# Residue replacements in a nanobody against acetone carboxylase

The target is acetone carboxylase from Actinomycetes, possibly a single domain of it: MADSGPAETRCSRRDCRASATWALVWNNPKVHTPDRRKVWVACDEHREYLTSFLDARGFLREVTPMAEFEG

The starting nanobody, numbered sequentially along its chain: QVQLVETGGGLVQPGGSLKLSCAASGSSISDAEVGWYRQAPGKQRELVATMDDDGVTYSEDSVKGRFTISRDNAKNTVYLQMNSLKPEDTAVYYCNAFWEDEPGEDYWGQGTQVTVSS

Predicted structure:
Amino acid sequence: MADSGPAETRCSRRDCRASATWALVWNNPKVHTPDRRKVWVACDEHREYLTSFLDARGFLREVTPMAEFEG
Amino acid sequence: QVQLVETGGGLVQPGGSLKLSCAASGSSISDAEVGWYRQAPGKQRELVATMDDDGVTYSEDSVKGRFTISRDNAKNTVYLQMNSLKPEDTAVYYCNAFWEDEPGEDYWGQGTQVTVSS
């Protein structure tokens, strides 16, 4: 069944068609102020992969369920 | 396909200078998060300097004031100018890039050897 999802945000991972359920806020703390908010969104499957990518670099700031995420 | 190729390494005496180049192909580095890393024998790879997609730069304390990262968008190339080199700077230097709109994908060069010795 095709997802009608014009209101749904899809996972940011390349070629992923799943609905995003997590917001991952990140920045590069070496060059950005703490209020710089870059956002990737992830499905449950890719949440850990993208979180690990960001965390290994020290870029991860926030992991929030999409239902609670305000930007 | 994105490829990064480092050049400019070599043998230099203490106090000397080198300029490393990282030529990118397959994508424009003008919008990339870029960085230089190094790995000495028996040690973990460590960040040396980084530049964000807006061109803001950072260098680690151990190299601050001596090393400068820069980017030439017309040549699609990232540089590391290394001055006042010390024996402890001896390492393989790697260039890294990733793009905000390609989550979870990053790219590394093959590395170039820098040796600082008398």
């Amino acid at each position: 069944m095709a997802d009608s999802g014009p209101a749904e945000t899809r996972c940011s991972r390349r070629d992923c068609r799943a609905s995003a359920t997590w917001a991952l806020v990140w920045n590069n703390p070496k060059v950005h102020t703490p209020d710089r908010r870059k956002v990737w969104v992830a499905c449950d499957e890719h949440r850990e992969y993208l979180t690990s990518f960001l965390d290994a670099r020290g870029f991860l700031r926030e992991v929030t369920p999409m239902a609670e995420f305000e930007g | 396909q994105v490829q990064l190729v480092e050049t400019g390494g070599g043998l230099v005496q203490p106090g000397g200078s080198l300029k490393l180049s990282c030529a990118a192909s397959g994508s424009s580095i003008s919008d990339a998060e870029v960085g230089w890393y190094r790995q000495a024998p028996g040690k973990q790879r460590e960040l040396v300097a980084t530049m964000d997609d807006d061109g803001v730069t950072y260098s680690e304390d151990s190299v601050k004031g001596r090393f400068t990262i820069s980017r030439d968008n017309a040549k699609n190339t990232v540089y590391l100018q290394m001055n006042s080199l010390k024996p402890e700077d001896t390492a393989v230097y790697y260039c890294n890039a990733f793009w905000e709109d390609e989550p979870g994908e990053d790219y590394w060069g093959q590395g170039t050897q820098v040796t600082v010795s008398s």

Nothing here is measured: every structure and outcome comes from a model that predicts protein structures.

1. What happens when the binder takes two replacements, Tyr58 to Gln and Pro103 to Gln? Tyr58, in CDR2, lies against the target's Lys30 and hydrogen-bonds to it. Pro103, in CDR3, rests on target Ser12, Trp40 and Leu50 and makes a backbone hydrogen bond to Arg13. The pair is computed to be strongly unfavorable, so the starting design remains the parent sequence. No reliable binding pose emerges. Trading rings for flexible polar chains may cost packing, but either replacement could be responsible.

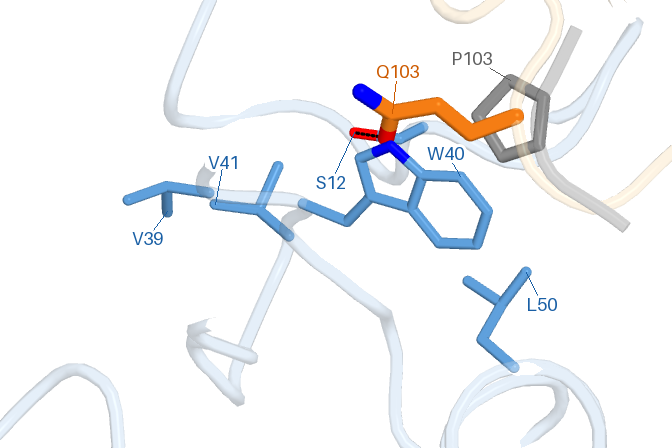
Binder Pro103 to Gln near target Ser12, Trp40 and Leu50, with the old side chain gray, the new one orange and target residues blue. Here and below, any dashes link polar atoms that lie close in one sampled model; the discussion ignores those that don't recur across predictions.

2. What does Asp106 to Glu do in CDR3? The aspartate leans on the target's helical Phe53 and Arg57, forming a salt bridge with the latter. Predicted binding is about the same, and the parent sequence stays. Glutamate keeps the salt bridge and the Phe53 contact, though packing on Arg57 fades, as does that of binder Asp52 on target His32. Either acid seems to serve.

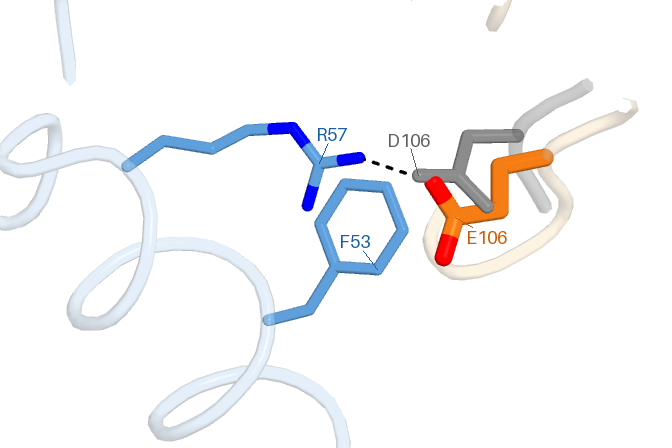
Binder Asp106 to Glu beside target Phe53 and Arg57.

3. How does the same lengthening, Asp52 to Glu, fare in CDR2? Asp52 sits against the target's loop residues Val31 and His32 and hydrogen-bonds to the histidine. This step is disfavored by the calculation and dropped. The model cannot place the variant with confidence; perhaps the extra methylene pushes the carboxylate beyond a close-fitting site.

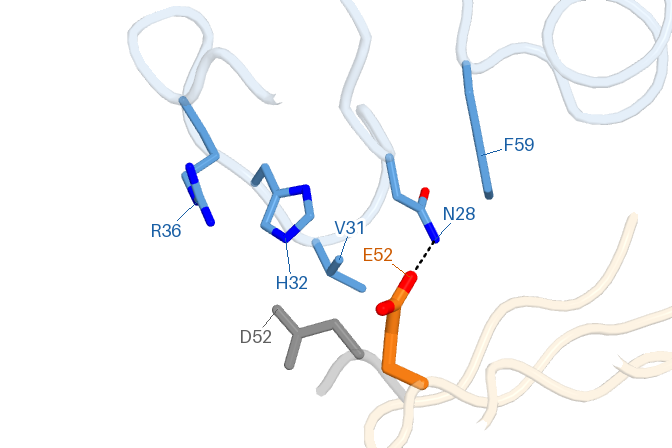
Binder Asp52 to Glu near target Asn28, Val31 and His32.

4. What about Asp52 to Asn, which keeps the size beside target Val31 and His32 but removes the charge? The calculation finds little difference, and Asp52 is retained. Asparagine touches Val31 and hydrogen-bonds to its backbone. Binder Glu33 gains a hydrogen bond to target Asn28, while both it and binder Asp53 lose salt bridges to target Lys38. Taken with step 3, this suggests that length matters more than charge at position 52.

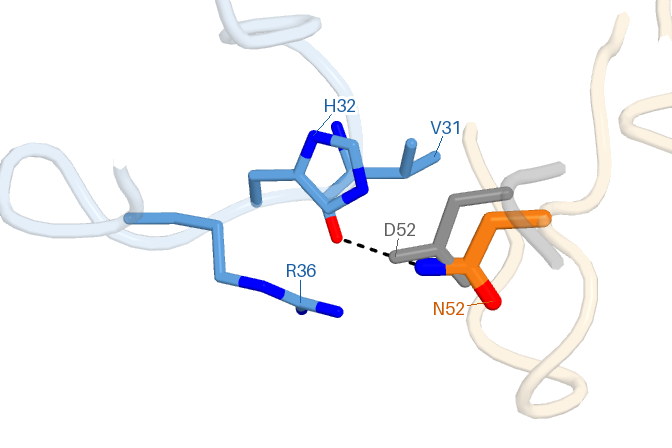
Binder Asp52 to Asn with target Val31, His32 and Arg36.

5. What follows from Glu33 to Thr together with Glu105 to Tyr? Glu33, in CDR1, forms a salt bridge with target Lys38, and Glu105, in CDR3, pairs with target Arg13 and Arg14. The variant is about as likely to bind, by the model, and is not kept. Thr33 only grazes target Asn28, whereas Tyr105 lies against both arginines and hydrogen-bonds to Arg13. Binder Glu102 picks up a salt bridge to Arg14, and binder Asp53 loses its own to Lys38. Gains and losses may cancel.

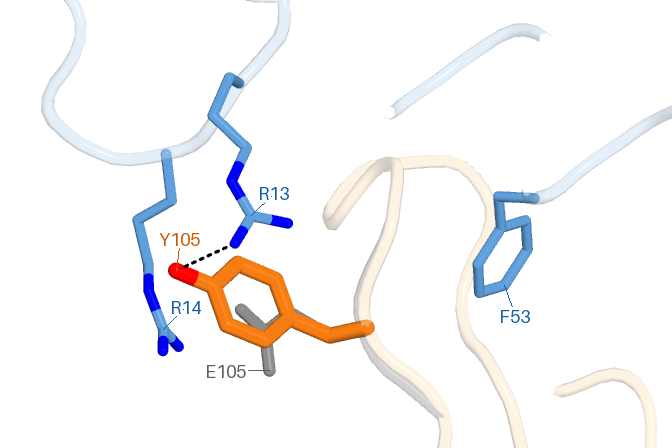
Binder Glu105 to Tyr near target Arg13, Arg14 and Phe53.

6. How does CDR3 respond to Phe98 to Trp with Gly104 to Ala? Phe98 nestles among the target's Trp26, Trp40, Phe53 and Phe59, and Gly104 makes a backbone hydrogen bond to target Tyr49. The result is expected to be a weaker binder and is set aside. Its pose is uncertain. Both replacements add bulk where room may be scarce, and their effects cannot be separated.

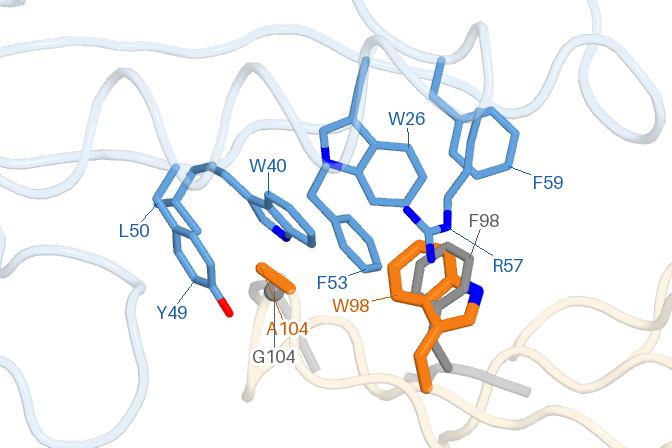
Binder Phe98 to Trp and Gly104 to Ala among target Trp26, Trp40, Tyr49, Phe53 and Phe59.

7. What is the effect of Asp101 to Glu? This CDR3 residue has no consistent contact with the target. The replacement is computed to be neutral, and the parent sequence stands. Glutamate finds no lasting partner either, which probably explains why its extra length matters little.

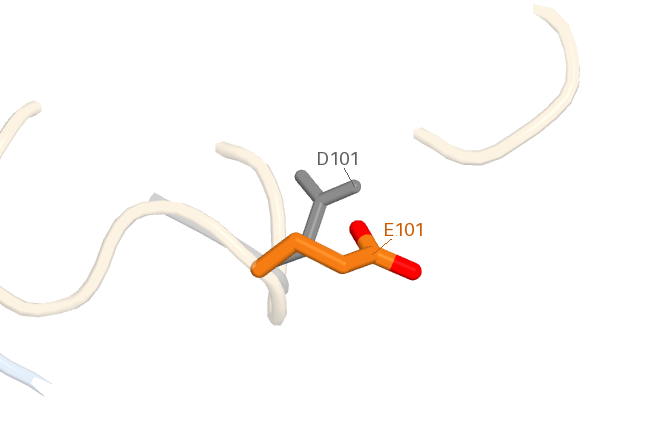
Binder Asp101 to Glu, with no target residue near enough to draw.

8. What does Gly104 to Arg do on its own? The glycine meets target Tyr49 through a backbone hydrogen bond. The calculation strongly disfavors this step, so glycine stays. No dependable pose is found. A long, positive side chain could crowd the target's helix, be repelled by its Arg13 and Arg14, or disturb a loop shape that needs glycine.

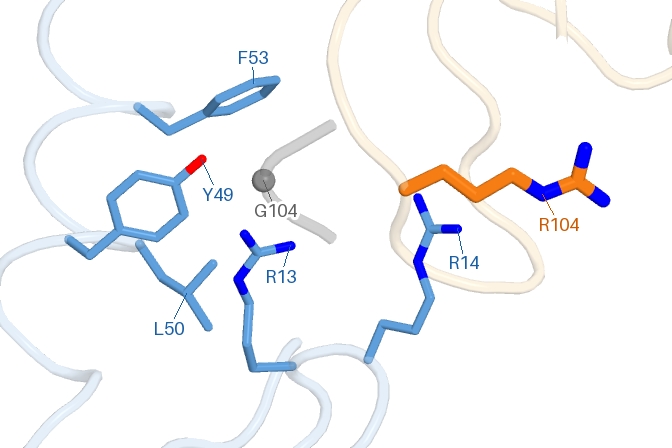
Binder Gly104 to Arg, overlaid on the parent pose, near target Arg13, Arg14 and Tyr49.

9. What comes of Tyr58 to Phe with Gly104 to Ser? The binder's tyrosine contacts and hydrogen-bonds to target Lys30, while the glycine backbone bonds to target Tyr49. This variant is far less likely to bind, by the model, and is discarded. It has no trustworthy pose to inspect. The lost tyrosine hydroxyl may matter, or even a small side chain at 104 may be too much.

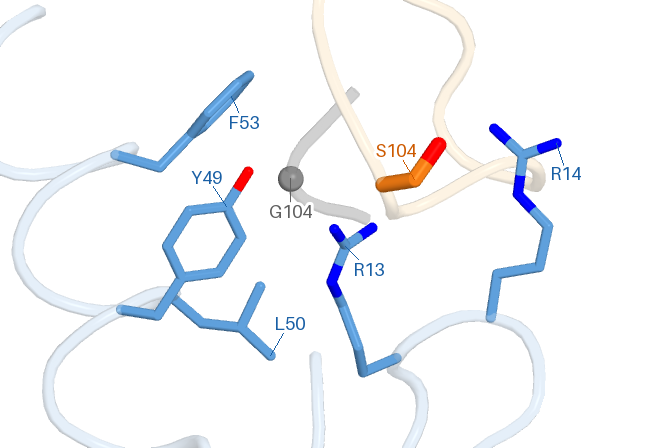
Binder Gly104 to Ser, overlaid on the parent pose, near target Tyr49, Leu50 and Phe53.

10. How does Thr50 to Ile play out in CDR2? The threonine only brushes the target's Asn28, Lys30 and Val31. Expected binding hardly moves, and Thr50 remains. Isoleucine settles against Lys30 and Val31, but binder Asp52 loses its packing on target His32, and binder Glu33 trades its salt bridge with target Lys38 for a hydrogen bond to Asn28. These shifts may offset the added nonpolar contact.

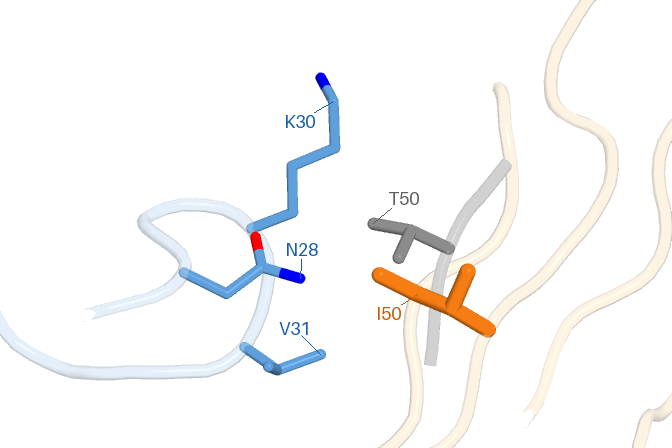
Binder Thr50 to Ile beside target Asn28, Lys30 and Val31.

11. What happens in CDR3 with Glu100 to Val and Gly104 to Glu? Glu100 lies along target Trp26 and Lys38, with a salt bridge to the lysine and a backbone hydrogen bond to Trp40; Gly104 bonds to target Tyr49. The combination is computed to be highly unfavorable and goes no further. The model settles on no clear pose. Losing the salt bridge and giving up glycine are both plausible causes.

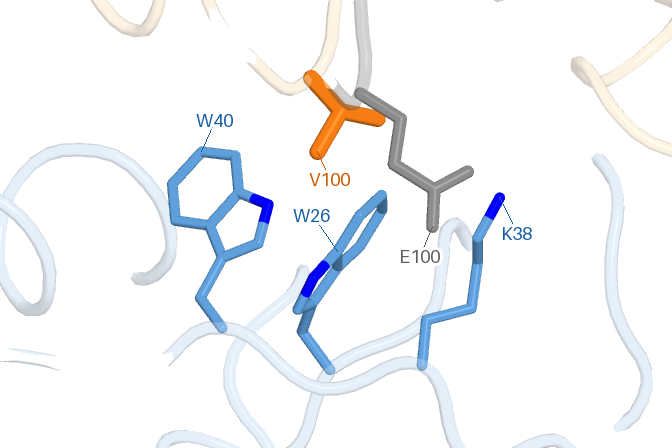
Binder Glu100 to Val with target Trp26, Lys38 and Trp40.

12. What do Thr57 to Pro and Tyr58 to Arg do in CDR2? Thr57 scarcely reaches target Val31, and Tyr58 rests on and hydrogen-bonds to target Lys30. The pair is disfavored by the calculation, leaving the parent sequence intact. The new contacts cannot be read reliably. Proline may strain the backbone, and arginine brings a positive charge toward Lys30, but neither is tested alone.

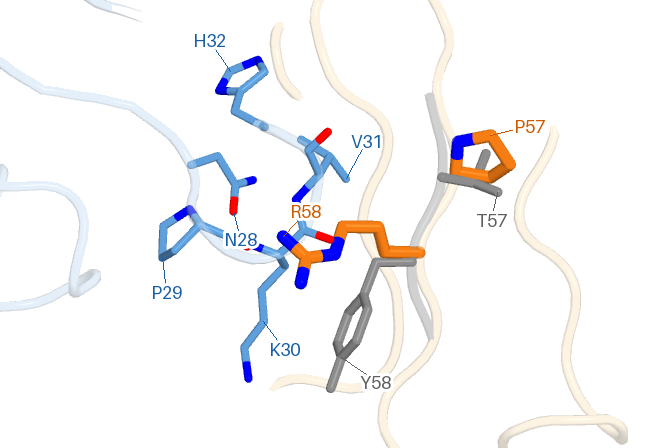
Binder Thr57 to Pro and Tyr58 to Arg, overlaid on the parent pose, near target Asn28 through His32.

13. What results from Glu33 to Tyr with Val56 to Glu? Binder Glu33 pairs with target Lys38, and Val56, in CDR2, touches target Val31. This variant is expected to be a much stronger binder and becomes the parent sequence. Tyr33 packs against target Trp26 and Phe59, while Glu56 keeps the Val31 contact. Binder Asp52 and Asp54 gain hydrogen bonds to target Asn28 and His32, respectively, and binder Glu60 loses its salt bridge to target Lys30. Fuller coverage of the aromatic patch is a likely reason, although the credit belongs to the pair.

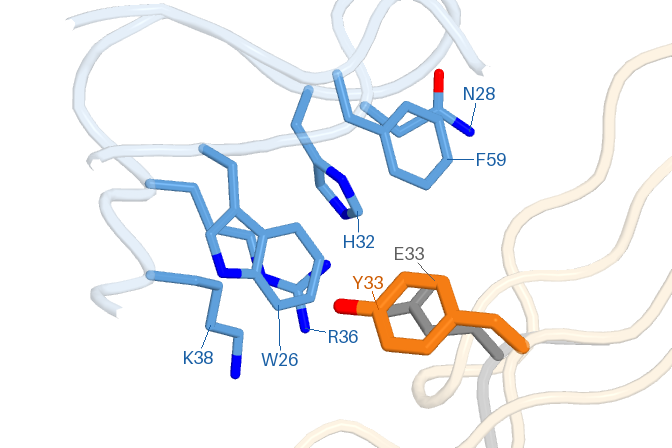
Binder Glu33 to Tyr near target Trp26, Asn28, Lys38 and Phe59.

14. What does Tyr33 to Phe change? The binder's tyrosine now sits on target Trp26 and Phe59. The calculation rates the two about equally, so Tyr33 is carried forward. Phenylalanine keeps both contacts and also touches target Lys38, while binder Pro103 loses its backbone hydrogen bond to target Arg13. The ring appears to matter more than the hydroxyl.

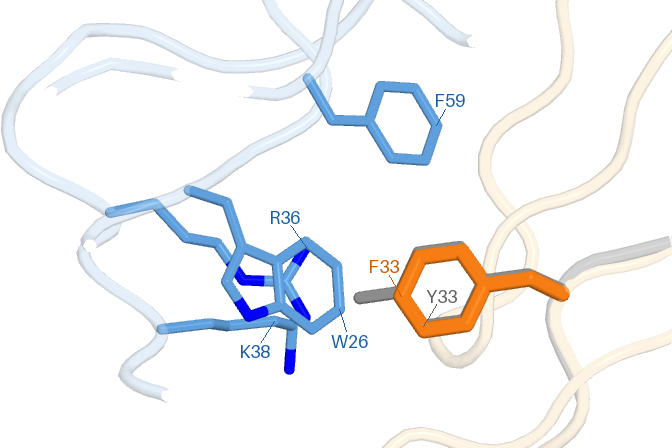
Binder Tyr33 to Phe beside target Trp26, Lys38 and Phe59.

15. How does Tyr58 to His fare? In the current parent sequence, Tyr58 simply lies against target Lys30. Modelled binding is essentially unchanged, and tyrosine stays. Histidine makes the same contact, and binder Glu60 regains its salt bridge to Lys30. A smaller ring seems sufficient here, so the earlier paired replacements do not show that tyrosine is essential.

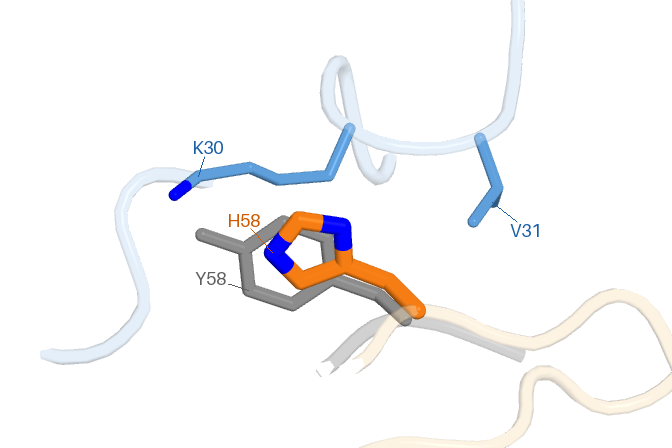
Binder Tyr58 to His beside target Lys30 and Val31.

16. What about Glu105 to Asp in CDR3? At this stage the glutamate rests against target Arg13 and forms a salt bridge with that arginine alone. The replacement is favored by the calculation and joins the parent sequence. Asp105 forms salt bridges with both Arg13 and Arg14. The shorter chain probably holds its charge where the two arginines can share it.

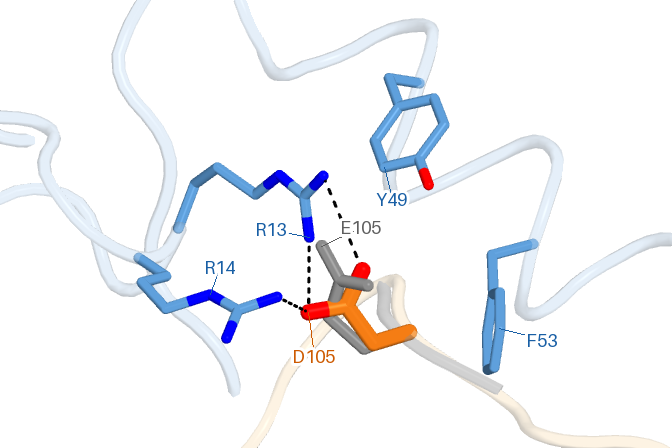
Binder Glu105 to Asp near target Arg13, Arg14, Tyr49 and Phe53.

17. What is the effect of Glu100 to Ser? The binder's glutamate contacts target Trp26 and Lys38, pairs with the lysine's charge and makes a backbone hydrogen bond to Trp40. The variant is less likely to bind, by the model, and Glu100 is kept. Serine preserves the Trp26 contact and the backbone bond but no longer reaches Lys38, which suggests that glutamate's length and charge are useful.

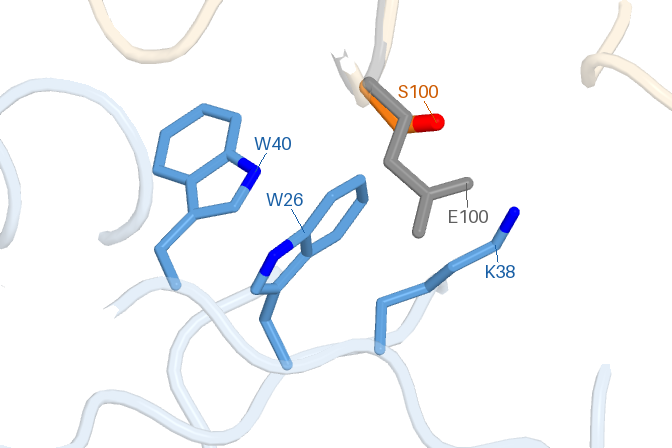
Binder Glu100 to Ser with target Trp26, Lys38 and Trp40.

18. What happens with Asn96 to Tyr, at the base of CDR3? The asparagine makes only glancing contact with target Arg57. This step is computed to be very unfavorable and is not adopted. No well-defined pose results, and so faint an original contact does not explain the drop. The large ring may crowd the target's helix or reshape CDR3.

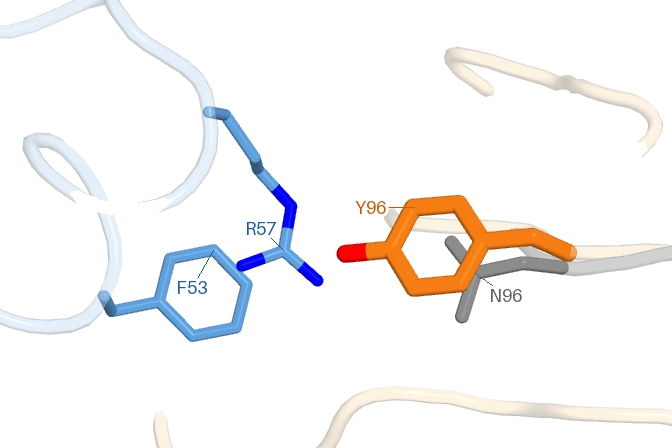
Binder Asn96 to Tyr, overlaid on the parent pose, near target Phe53 and Arg57.

The best design comes from step 16 and carries Glu33 to Tyr, Val56 to Glu and Glu105 to Asp. It is expected to be a much stronger binder than the starting nanobody, although confidence in its modelled interface is only moderate.

Its sequence is: QVQLVETGGGLVQPGGSLKLSCAASGSSISDAYVGWYRQAPGKQRELVATMDDDGETYSEDSVKGRFTISRDNAKNTVYLQMNSLKPEDTAVYYCNAFWEDEPGDDYWGQGTQVTVSS

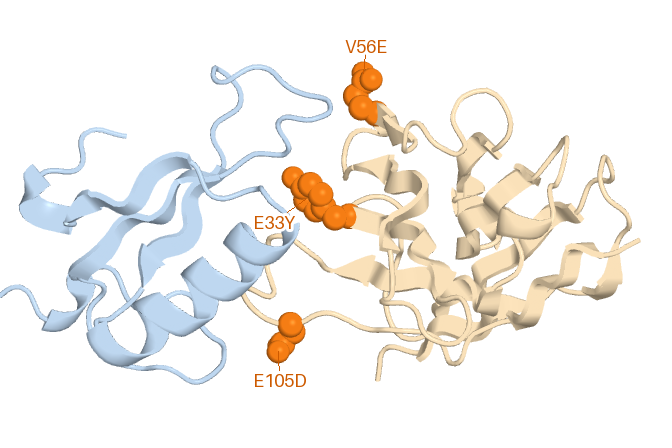
The final complex, with the target pale blue, the binder pale orange and side chains that differ from the start as orange spheres.

Against this target, the predictions favor an aromatic core bordered by acids. Binder Phe98 covers the target's Trp26, Trp40, Phe53 and Phe59, and Tyr or Phe at binder position 33 extends that cover. The binder's Pro103 fits against target Trp40 and Leu50, while Gly104 bonds to target Tyr49. At the border, the model prefers binder Glu100 for target Lys38 and Asp105 for Arg13 and Arg14, and accepts either acid at 106 for Arg57. In CDR2, it accepts a short Asp or Asn at 52 and Tyr or His at 58. Binder Asp53 and Asp54 pair with target Arg36, and Glu56, tested only alongside Tyr33, touches target Val31.

The predictions argue against Glu at binder position 52, Ser at 100 and Tyr at 96. Every variant that replaces Gly104 is also disfavored, though only arginine is tested alone. Replacements of Phe98 and Pro103 appear only in disfavored pairs, so keeping both is the cautious choice.